The target is a DUF7884 domain-containing protein from the candidate phyla of bacteria, and the sequence used here may be just one domain of it. The binder was a 119-residue nanobody, numbered sequentially along its chain rather than by an antibody scheme.

Target sequence: MIARLLPSPTAARAAAILREVFSGIQGPLSFRLWDGTGVPLSGDKPLCMVAIKSPEAFLHLIRNPSPYHFAEAYVQGKIDLEGDLFSVMPVANQLEEVRLPLLQKLRLVLSLWRR

Starting nanobody: QVQLVESGGGLVQAGGTLKLSCAASGSISYILQSAWYRQAPGKQRELVASITLNGRTIYADSVKGRFTISKDNAENTLYLRMNSLKPEDTAVYYCKAFVLQDRELGAYWGQGTQVTVSS

In silico complex, binder last:
């Protein structure tokens, strides 16, 4: 098997990954990618928008999804949070409860990405 | 554990000024958003003002131009300067903070400080 460096994801691929990762998770959040692509977690208007500013910021979040790395990315300006940040709690709690399966799912998605 | 303690409340005449403080203590990595809420007798708790880590602010329409939210990140302290106070501002004022601590996100409330504005 040949290991190769792959290019950064397009916004379309990142959107597909986010939809897969958050499948079954509902909350008043939406993502906005660097090209303006929206990825809502529910059909209703979001209370908080998570703006992911670059493919690098996206990769940073997906490699180790956790409340700590999310907050760290916000502090570093790699993502921006718009609106009611308190509304993140329900989504964060859902991620915390299923973290191991989610992390394994992310590894599988990322490995497919490198093919 | 994070604790929030409000101070600076009291009795003041209409038209007066008060400055509220909220000191956050405990094992805190970051305060991502802080806010002041208030609750008058018989009413629901309502947002007065909020400020994010990067300095974005939101104010309730009823307090715009009269109240100013600010923070001191070095001291983990949130402030509310209240000018031109009205009897309708009478309420218990609560501090709320969205905090990263020990790799978890949490929302915390203070115990409240009473503000009474006399006619």
């Amino acid at each position: 098997m040949i290991a190769r460096l792959l290019p950064s994801p397009t916004a379309a691929r990142a959107a597909a990954i986010l939809r897969e990762v958050f499948s079954g998770i509902q909350g008043p959040l939406s993502f906005r990618l660097w090209d303006g692509t929206g990825v809502p977690l529910s059909g209703d208007k979001p209370l908080c928008m998570v703006a992911i500013k670059s493919p690098e910021a996206f990769l940073h979040l997906i490699r180790n999804p956790s409340p700590y790395h999310f907050a760290e990315a916000y502090v570093q300006g790699k993502i921006d949070l718009e609106g009611d940040l308190f509304s993140v709690m329900p989504v964060a709690n859902q991620l915390e409860e299923v973290r191991l399966p989610l992390l394994q799912k992310l590894r599988l998605v990322l490995s497919l990405w490198r093919r | 554990q994070v604790q929030l303690v409000e101070s600076g409340g009291g009795l003041v005449q209409a038209g007066g000024t008060l400055k509220l403080s909220c000191a956050a203590s405990g094992s805190i990595s970051y305060i991502l958003q802080s806010a002041w809420y208030r609750q008058a007798p018989g009413k629901q708790r309502e947002l007065v003002a909020s400020i994010t880590l990067n300095g974005r602010t939101i104010y309730a329409d009823s307090v715009k131009g009269r109240f100013t939210i600010s923070k001191d990140n070095a001291e983990n302290t949130l402030y509310l300067r209240m000018n031109s106070l009205k009897p309708e501002d009478t309420a218990v004022y609560y501090c709320k903070a969205f905090v990263l601590q020990d790799r978890e996100l949490g929302a915390y409330w203070g115990q409240g400080t009473q503000v009474t504005v006399s006619s």

The site was mostly helical and hydrophobic. On the target, Pro67, Tyr68, Ala71, Glu72, Tyr74 and Val75 formed one helical stretch and Leu85, Phe86, Val88 and Met89 another, with Asp80 and Leu81 on a strand and Gly83 in a loop between them. All three of the nanobody's binding loops, CDR1 to CDR3, reached this surface.

Every structure and every shift in binding below was computed, not measured. Each round made one or more swaps in the incumbent, the best design so far, and was judged against it.

## Round 1: F98L

The predicted effect of F98L, in CDR3, was positive. Leucine kept the phenylalanine's contacts with the target's Leu85, Phe86 and Met89, and the binder's Leu105 now reached Met89 too. The smaller side chain may have let the loop settle closer while preserving the hydrophobic match. This design became the incumbent.

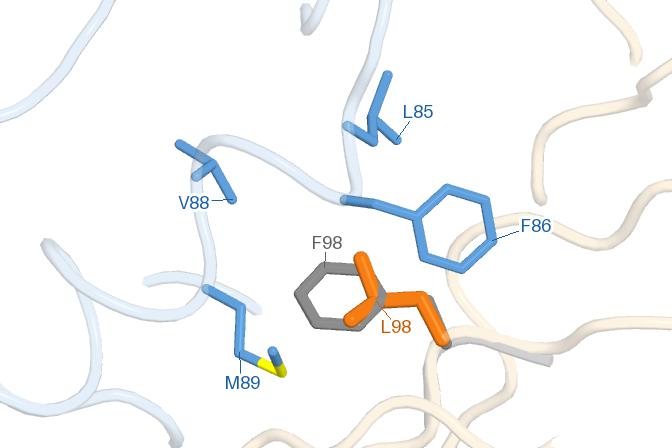
F98L beside the target's Leu85, Phe86, Val88 and Met89, with the old side chain gray, the new one orange and target residues blue. In every panel, a dashed line is a polar contact in that particular model; the text follows the consensus of the predictions, so the two can differ.

## Round 2: A107D

A107D, in CDR3, left predicted affinity about the same. Aspartate lay against the target's Phe86 and Met89, as alanine had. Elsewhere, the binder's Arg56 gained a hydrogen bond to the backbone of target Leu81, while its Gln33 lost one to the backbone of Leu85. The swap was not kept.

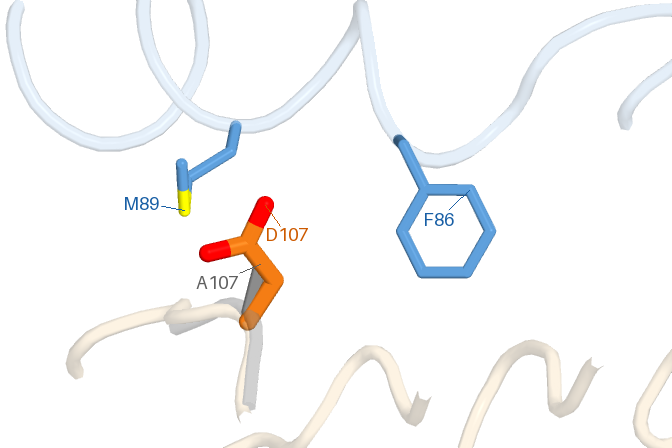
A107D with the target's Phe86 and Met89.

## Round 3: L100Y

L100Y, also in CDR3, was computed to be unfavorable. Leucine had rested on the target's Pro67 and Tyr68. Tyrosine gave up Pro67, kept Tyr68, reached Ala71 and hydrogen-bonded to Glu72. That bond may not have repaid the cost of pulling water away from a charged group. The incumbent stayed.

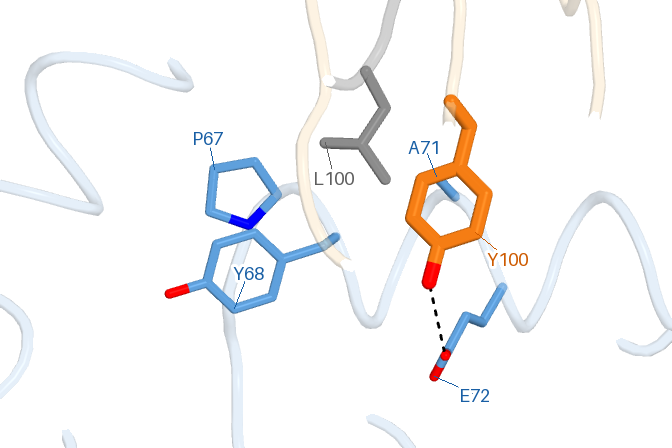
L100Y with the target's Pro67, Tyr68, Ala71 and Glu72.

## Round 4: Y30L, L53P and D102N

With Y30L, L53P and D102N, one in each loop, predicted affinity decreased sharply. Position 30 still met the target's Val75, but Pro53 held only Tyr74 where leucine had also covered Val75. The binder's Asn54 lost Tyr74, and position 102 lost its faint contact with Tyr68. Proline may have distorted CDR2, though the swaps were not tested separately.

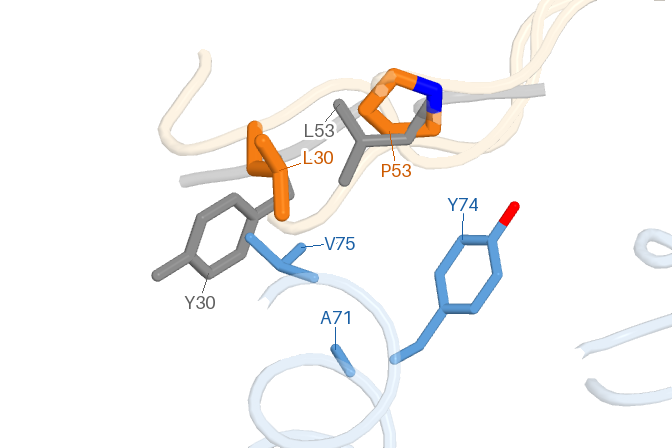
Y30L and L53P near the target's Ala71, Tyr74 and Val75.

## Round 5: Y30S and A107D

Y30S in CDR1, paired with A107D, was predicted to stabilize the complex. Serine only grazed the target's Val75, which tyrosine had leaned on. Asp107 kept Met89 but left Phe86, which the binder's Ala35 now contacted. Since A107D alone had been neutral, the gain likely came from Y30S or the pairing, although the contacts do not show why. Both swaps were carried forward.

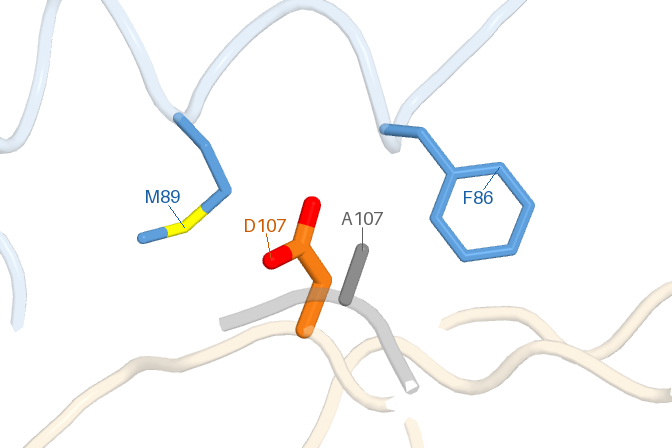
A107D beside the target's Phe86 and Met89.

## Round 6: L32Y, S34D and D107G

The combination of L32Y and S34D in CDR1 with D107G in CDR3 had a strongly negative predicted effect. The variant could not be placed reliably on the target. In the incumbent, Leu32 sat against the target's Ala71 and Tyr74, Ser34 brushed Phe86, and Asp107 met Met89. Extra bulk or a charge beside this nonpolar surface could each have been responsible.

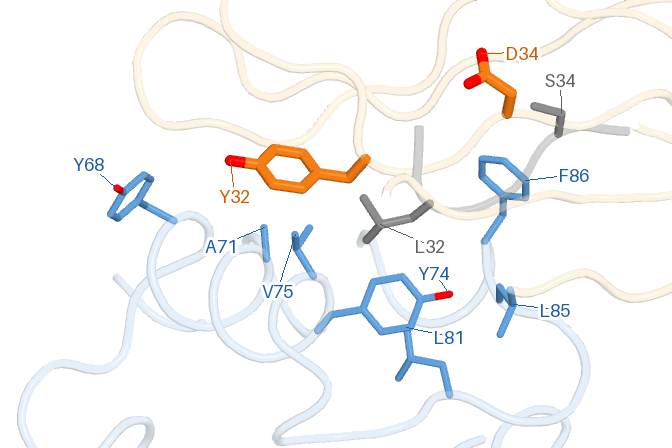
L32Y and S34D with target residues including Ala71, Tyr74 and Phe86.

## Round 7: L53I and D107S

L53I in CDR2 and D107S in CDR3 were together computed to be highly unfavorable. Isoleucine kept the target's Tyr74 but lost Val75, and Ser107 only skimmed Phe86 and Met89 where aspartate had rested on Met89. Isoleucine branches closer to the backbone than leucine, which may have limited its reach, but either swap could have contributed.

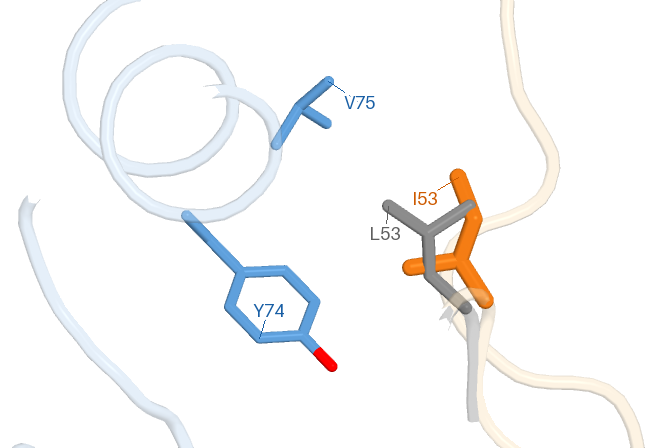
L53I with the target's Tyr74 and Val75.

## Round 8: L98F

Returning to phenylalanine with L98F decreased predicted affinity. The ring met the same target residues as leucine, Leu85, Phe86 and Met89, but the binder's Leu32 lost Ala71 and its Asp107 lost Met89. As round 1 had suggested, the larger side chain seemed to hold its neighbors off the surface. Leu98 stayed.

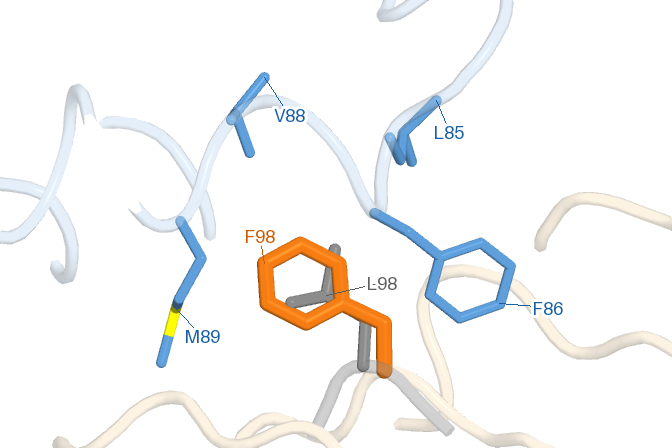
L98F with the target's Leu85, Phe86, Val88 and Met89.

## Round 9: L32G

L32G, in CDR1, was predicted to destabilize the complex severely. No dependable binding arrangement emerged. Glycine removed the side chain that had covered the target's Ala71 and Tyr74, and it also makes a backbone more flexible. Because this swap came alone, it marked Leu32 as a likely anchor.

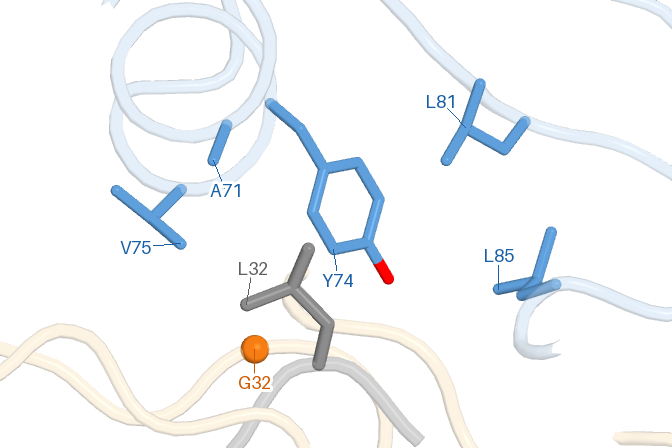
L32G near the target's Ala71, Tyr74, Val75, Leu81 and Leu85.

## Round 10: Q33L, A97K and D107G

Q33L in CDR1, with A97K and D107G in CDR3, brought a large drop in predicted affinity. Gln33 had hydrogen-bonded to the target's backbone at Gly83, Leu85 and Phe86; leucine could keep only the nonpolar contacts with Leu85 and Phe86. Position 97 lost its light touch on Phe86, and position 107 left Met89. The binder's Leu98 also lost Leu85 and its Leu100 lost Ala71, so the losses were too widespread to assign to one swap.

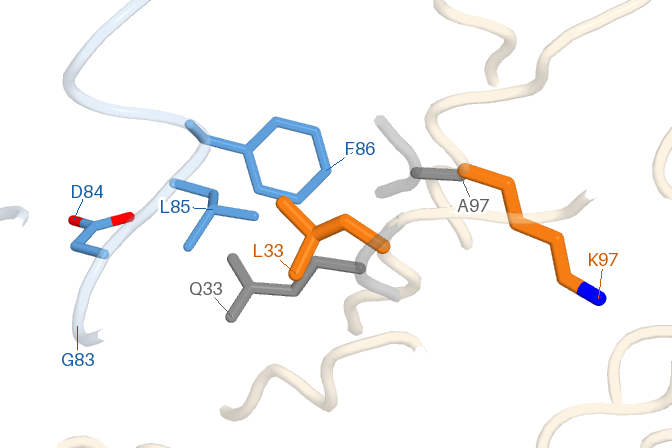
Q33L and A97K with the target's Gly83, Asp84, Leu85 and Phe86.

## Round 11: L32V, A35M and A97V

For L32V and A35M in CDR1 plus A97V in CDR3, the predicted effect was strongly negative. The modelled complex was too uncertain to read. The swaps shortened the side chain facing the target's Ala71 and Tyr74 and enlarged two alanines near Phe86, perhaps leaving a gap in one place and crowding another.

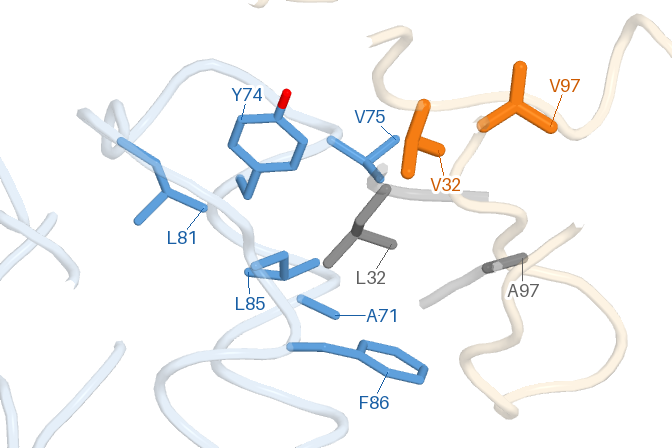
L32V and A97V with target residues including Ala71, Tyr74 and Phe86.

## Round 12: L98F and E104R

L98F and E104R, both in CDR3, were computed to be unfavorable. Phe98 again kept the target's Leu85, Phe86 and Met89, while the binder's Leu32 lost Ala71 and both Leu105 and Asp107 lost Met89. Arg104, like the glutamate before it, hardly reached Tyr68. The result resembled L98F alone, suggesting that the charge reversal mattered little.

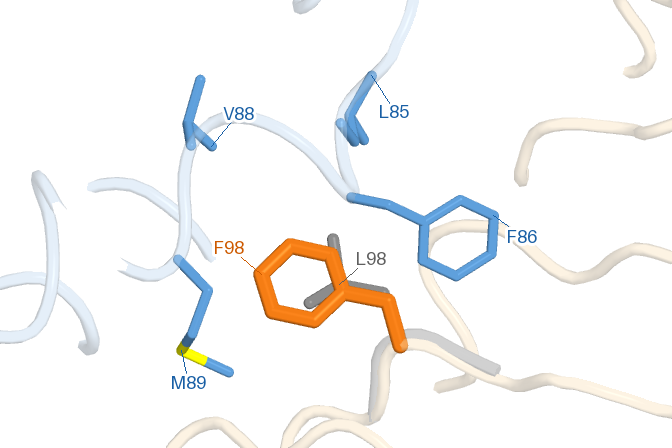
L98F among the target's Leu85, Phe86, Val88 and Met89.

## Round 13: A35L, N54L and R56D

A35L in CDR1, with N54L and R56D in CDR2, was predicted to destabilize the complex greatly. The variant found no convincing placement. Arg56 had formed a salt bridge with the target's Asp80 and a hydrogen bond to the backbone of Leu81, so an aspartate there would be expected to repel its former partner. The other swaps may also have hurt: Ala35 had sat against Phe86, and Asn54 had brushed Tyr74 and Asp80.

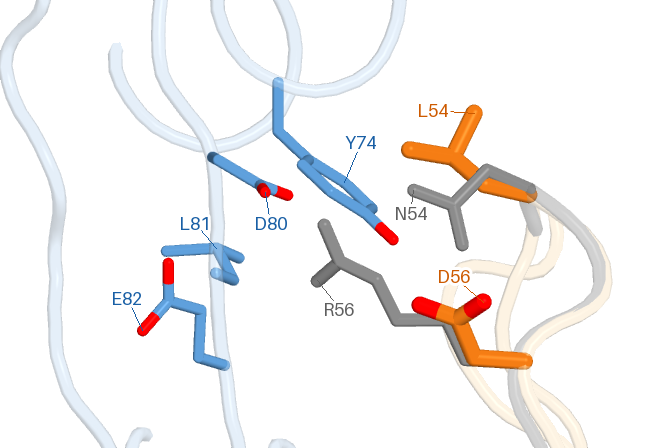
R56D and N54L, laid onto the earlier design's pose, with the target's Tyr74, Asp80, Leu81 and Glu82.

## Round 14: L105F

Predicted affinity fell steeply with L105F, in CDR3. Leucine had bridged the target's two helical stretches through Pro67, Ala71 and Met89. Phenylalanine kept these and added Phe70 and Ala92, so lost contacts do not explain the result. The rigid ring may have fitted this space only under strain.

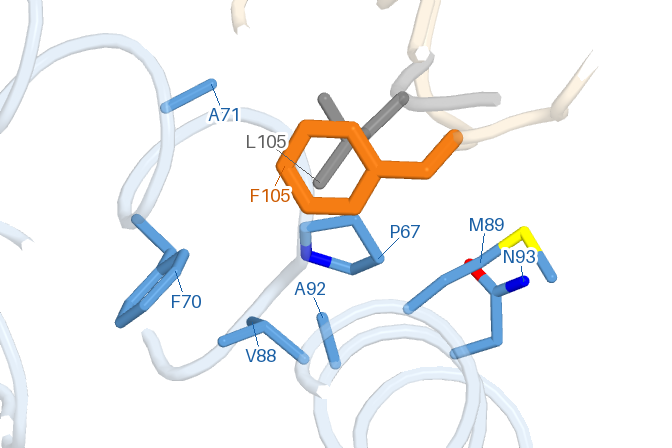
L105F with target residues including Pro67, Phe70, Ala71, Met89 and Ala92.

## Round 15: Q33N, Q101S and E104Y

Q33N in CDR1, with Q101S and E104Y in CDR3, was computed to be favorable. The shorter Asn33 stayed against the target's Leu85 and Phe86 but gave up glutamine's backbone hydrogen bonds. Position 101 remained off the target, and position 104 still only grazed Tyr68. These contacts do not account for the gain, and no single swap can be credited. All three entered the new incumbent.

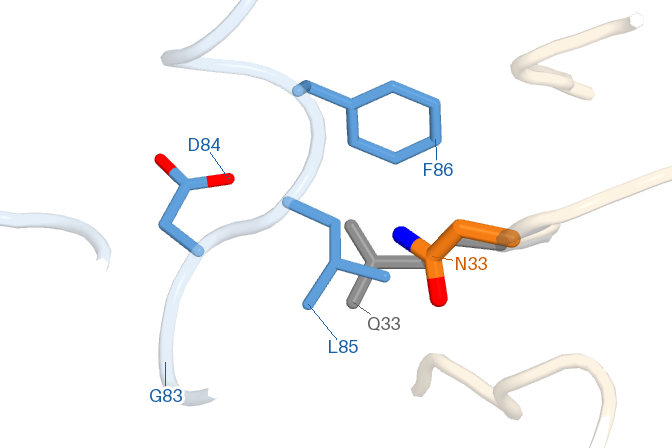
Q33N with the target's Gly83, Asp84, Leu85 and Phe86.

## Round 16: N33Q, L98F and D102G

N33Q in CDR1, combined with L98F and D102G in CDR3, had a large negative predicted effect. Gln33 regained hydrogen bonds to the target's backbone at Leu85 and Phe86, and position 102 remained marginal to Tyr68. Phe98 matched leucine's contacts, now including Val88, but the binder's Leu105 and Asp107 lost Met89. That echoed earlier Phe98 variants, though the other swaps may have deepened the drop.

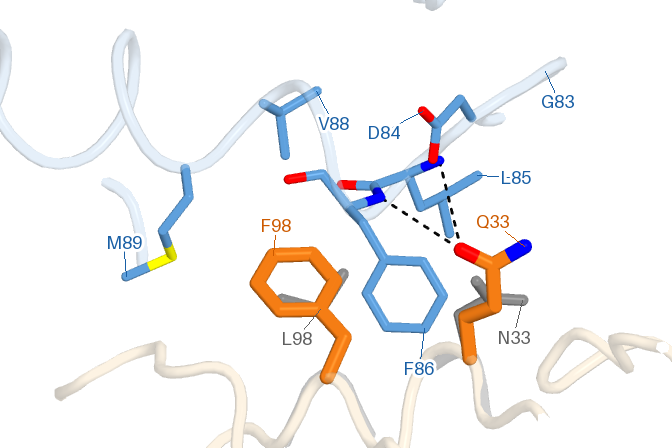
L98F and N33Q with target residues including Leu85, Phe86, Val88 and Met89.

## Round 17: A35P, L100S and G106R

A35P in CDR1, with L100S and G106R in CDR3, sharply decreased predicted affinity. Position 35 kept the target's Phe86 and position 106 stayed at the fringe of Met89, but Ser100 only skimmed Tyr68 and Ala71, which leucine had covered. The binder's Leu105 lost Ala71 as well. New contacts appeared: a hydrogen bond from Asn54 to target Asp80, a salt bridge from Arg103 to target Glu96, and Tyr104 against target Asn93. They apparently could not offset the thinner hydrophobic cover or any backbone strain.

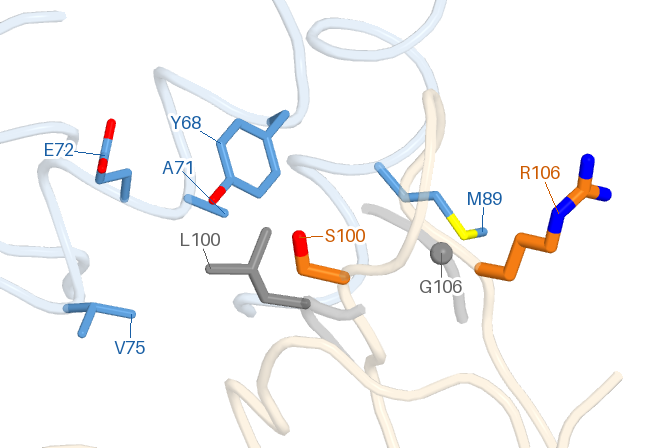
L100S and G106R with the target's Tyr68, Ala71, Glu72, Val75 and Met89.

## Round 18: L32V

On its own, L32V in CDR1 was computed to be strongly unfavorable. Valine held the target's Tyr74 but no longer reached Ala71. Together with the glycine result, this suggested that the position needed leucine's length as well as its hydrophobicity.

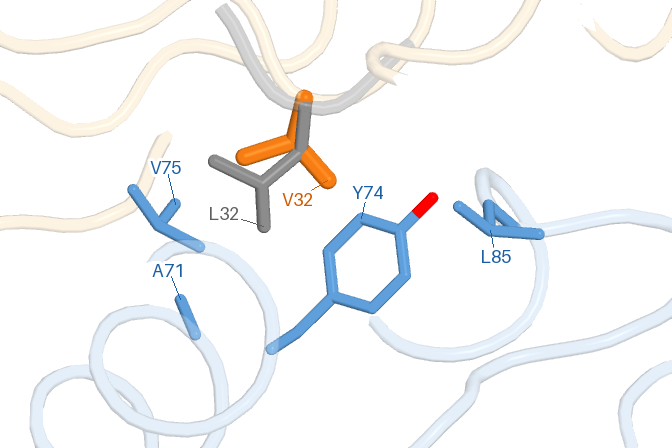
L32V with the target's Ala71, Tyr74, Val75 and Leu85.

## Round 19: N33Q, G55D and L105V

N33Q, G55D and L105V, one in each loop, were predicted to destabilize the complex substantially. Gln33 again hydrogen-bonded to the target's backbone at Leu85 and Phe86, and position 55 stayed clear of the target. Val105 kept Pro67 and Met89 but lost Ala71. That gap is a plausible cause, though replacing a glycine may also have strained CDR2.

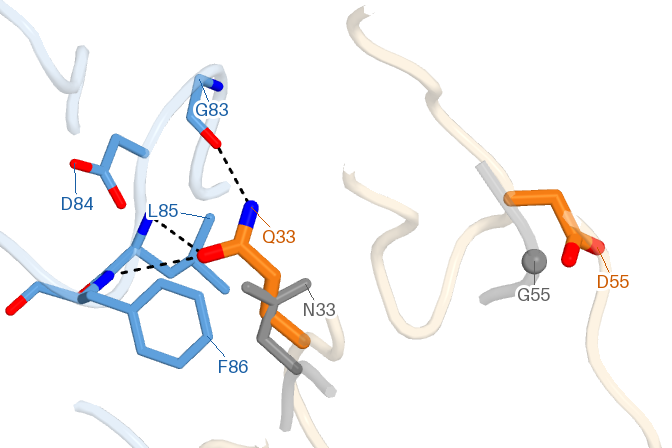
N33Q and G55D with the target's Gly83, Asp84, Leu85 and Phe86.

## What this target wants

The best design was the incumbent from round 15, carrying Y30S, Q33N, F98L, Q101S, E104Y and A107D. Its predicted binding was far better than the start's, and its interface was modelled with confidence.

Final nanobody: QVQLVESGGGLVQAGGTLKLSCAASGSISSILNSAWYRQAPGKQRELVASITLNGRTIYADSVKGRFTISKDNAENTLYLRMNSLKPEDTAVYYCKALVLSDRYLGDYWGQGTQVTVSS

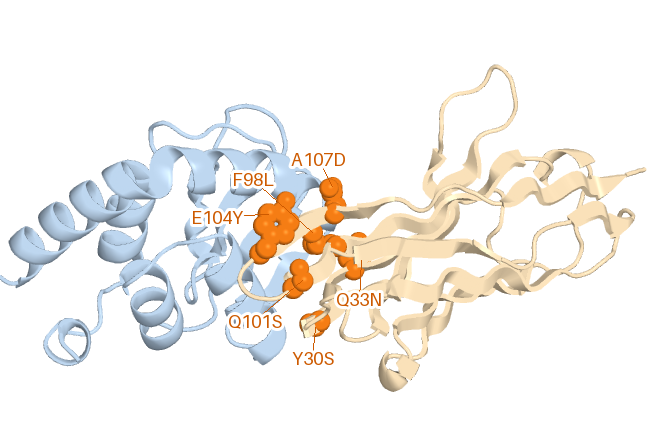
The final complex, with the target pale blue, the binder pale orange and the side chains that differ from the start shown as orange spheres.

The predictions favor a closely fitted set of binder leucines: Leu32 on the target's Ala71 and Tyr74, Leu98 on Leu85, Phe86, Val88 and Met89, Leu100 on Tyr68 and Ala71, and Leu105 on Pro67, Ala71 and Met89. Single swaps support each of these. Leu53, on Tyr74 and Val75, appears to belong with them, though it was only changed alongside other residues.

Around that core, the favored design keeps Arg56 paired with the target's Asp80, a small Ala35 and Lys96 against Phe86, Thr52 against Leu85, and Asp107 on Met89. It has a small serine at 30 and a short amide at 33, although neither was tested alone.

The predictions argue against aromatic rings at binder positions 98, 100 and 105, against shortening Leu32 and, less directly, against an acid at 56 or more bulk at 35. Extra contacts and hydrogen bonds were no guarantee of a gain, and this surface seemed to reward nonpolar side chains of just the right size.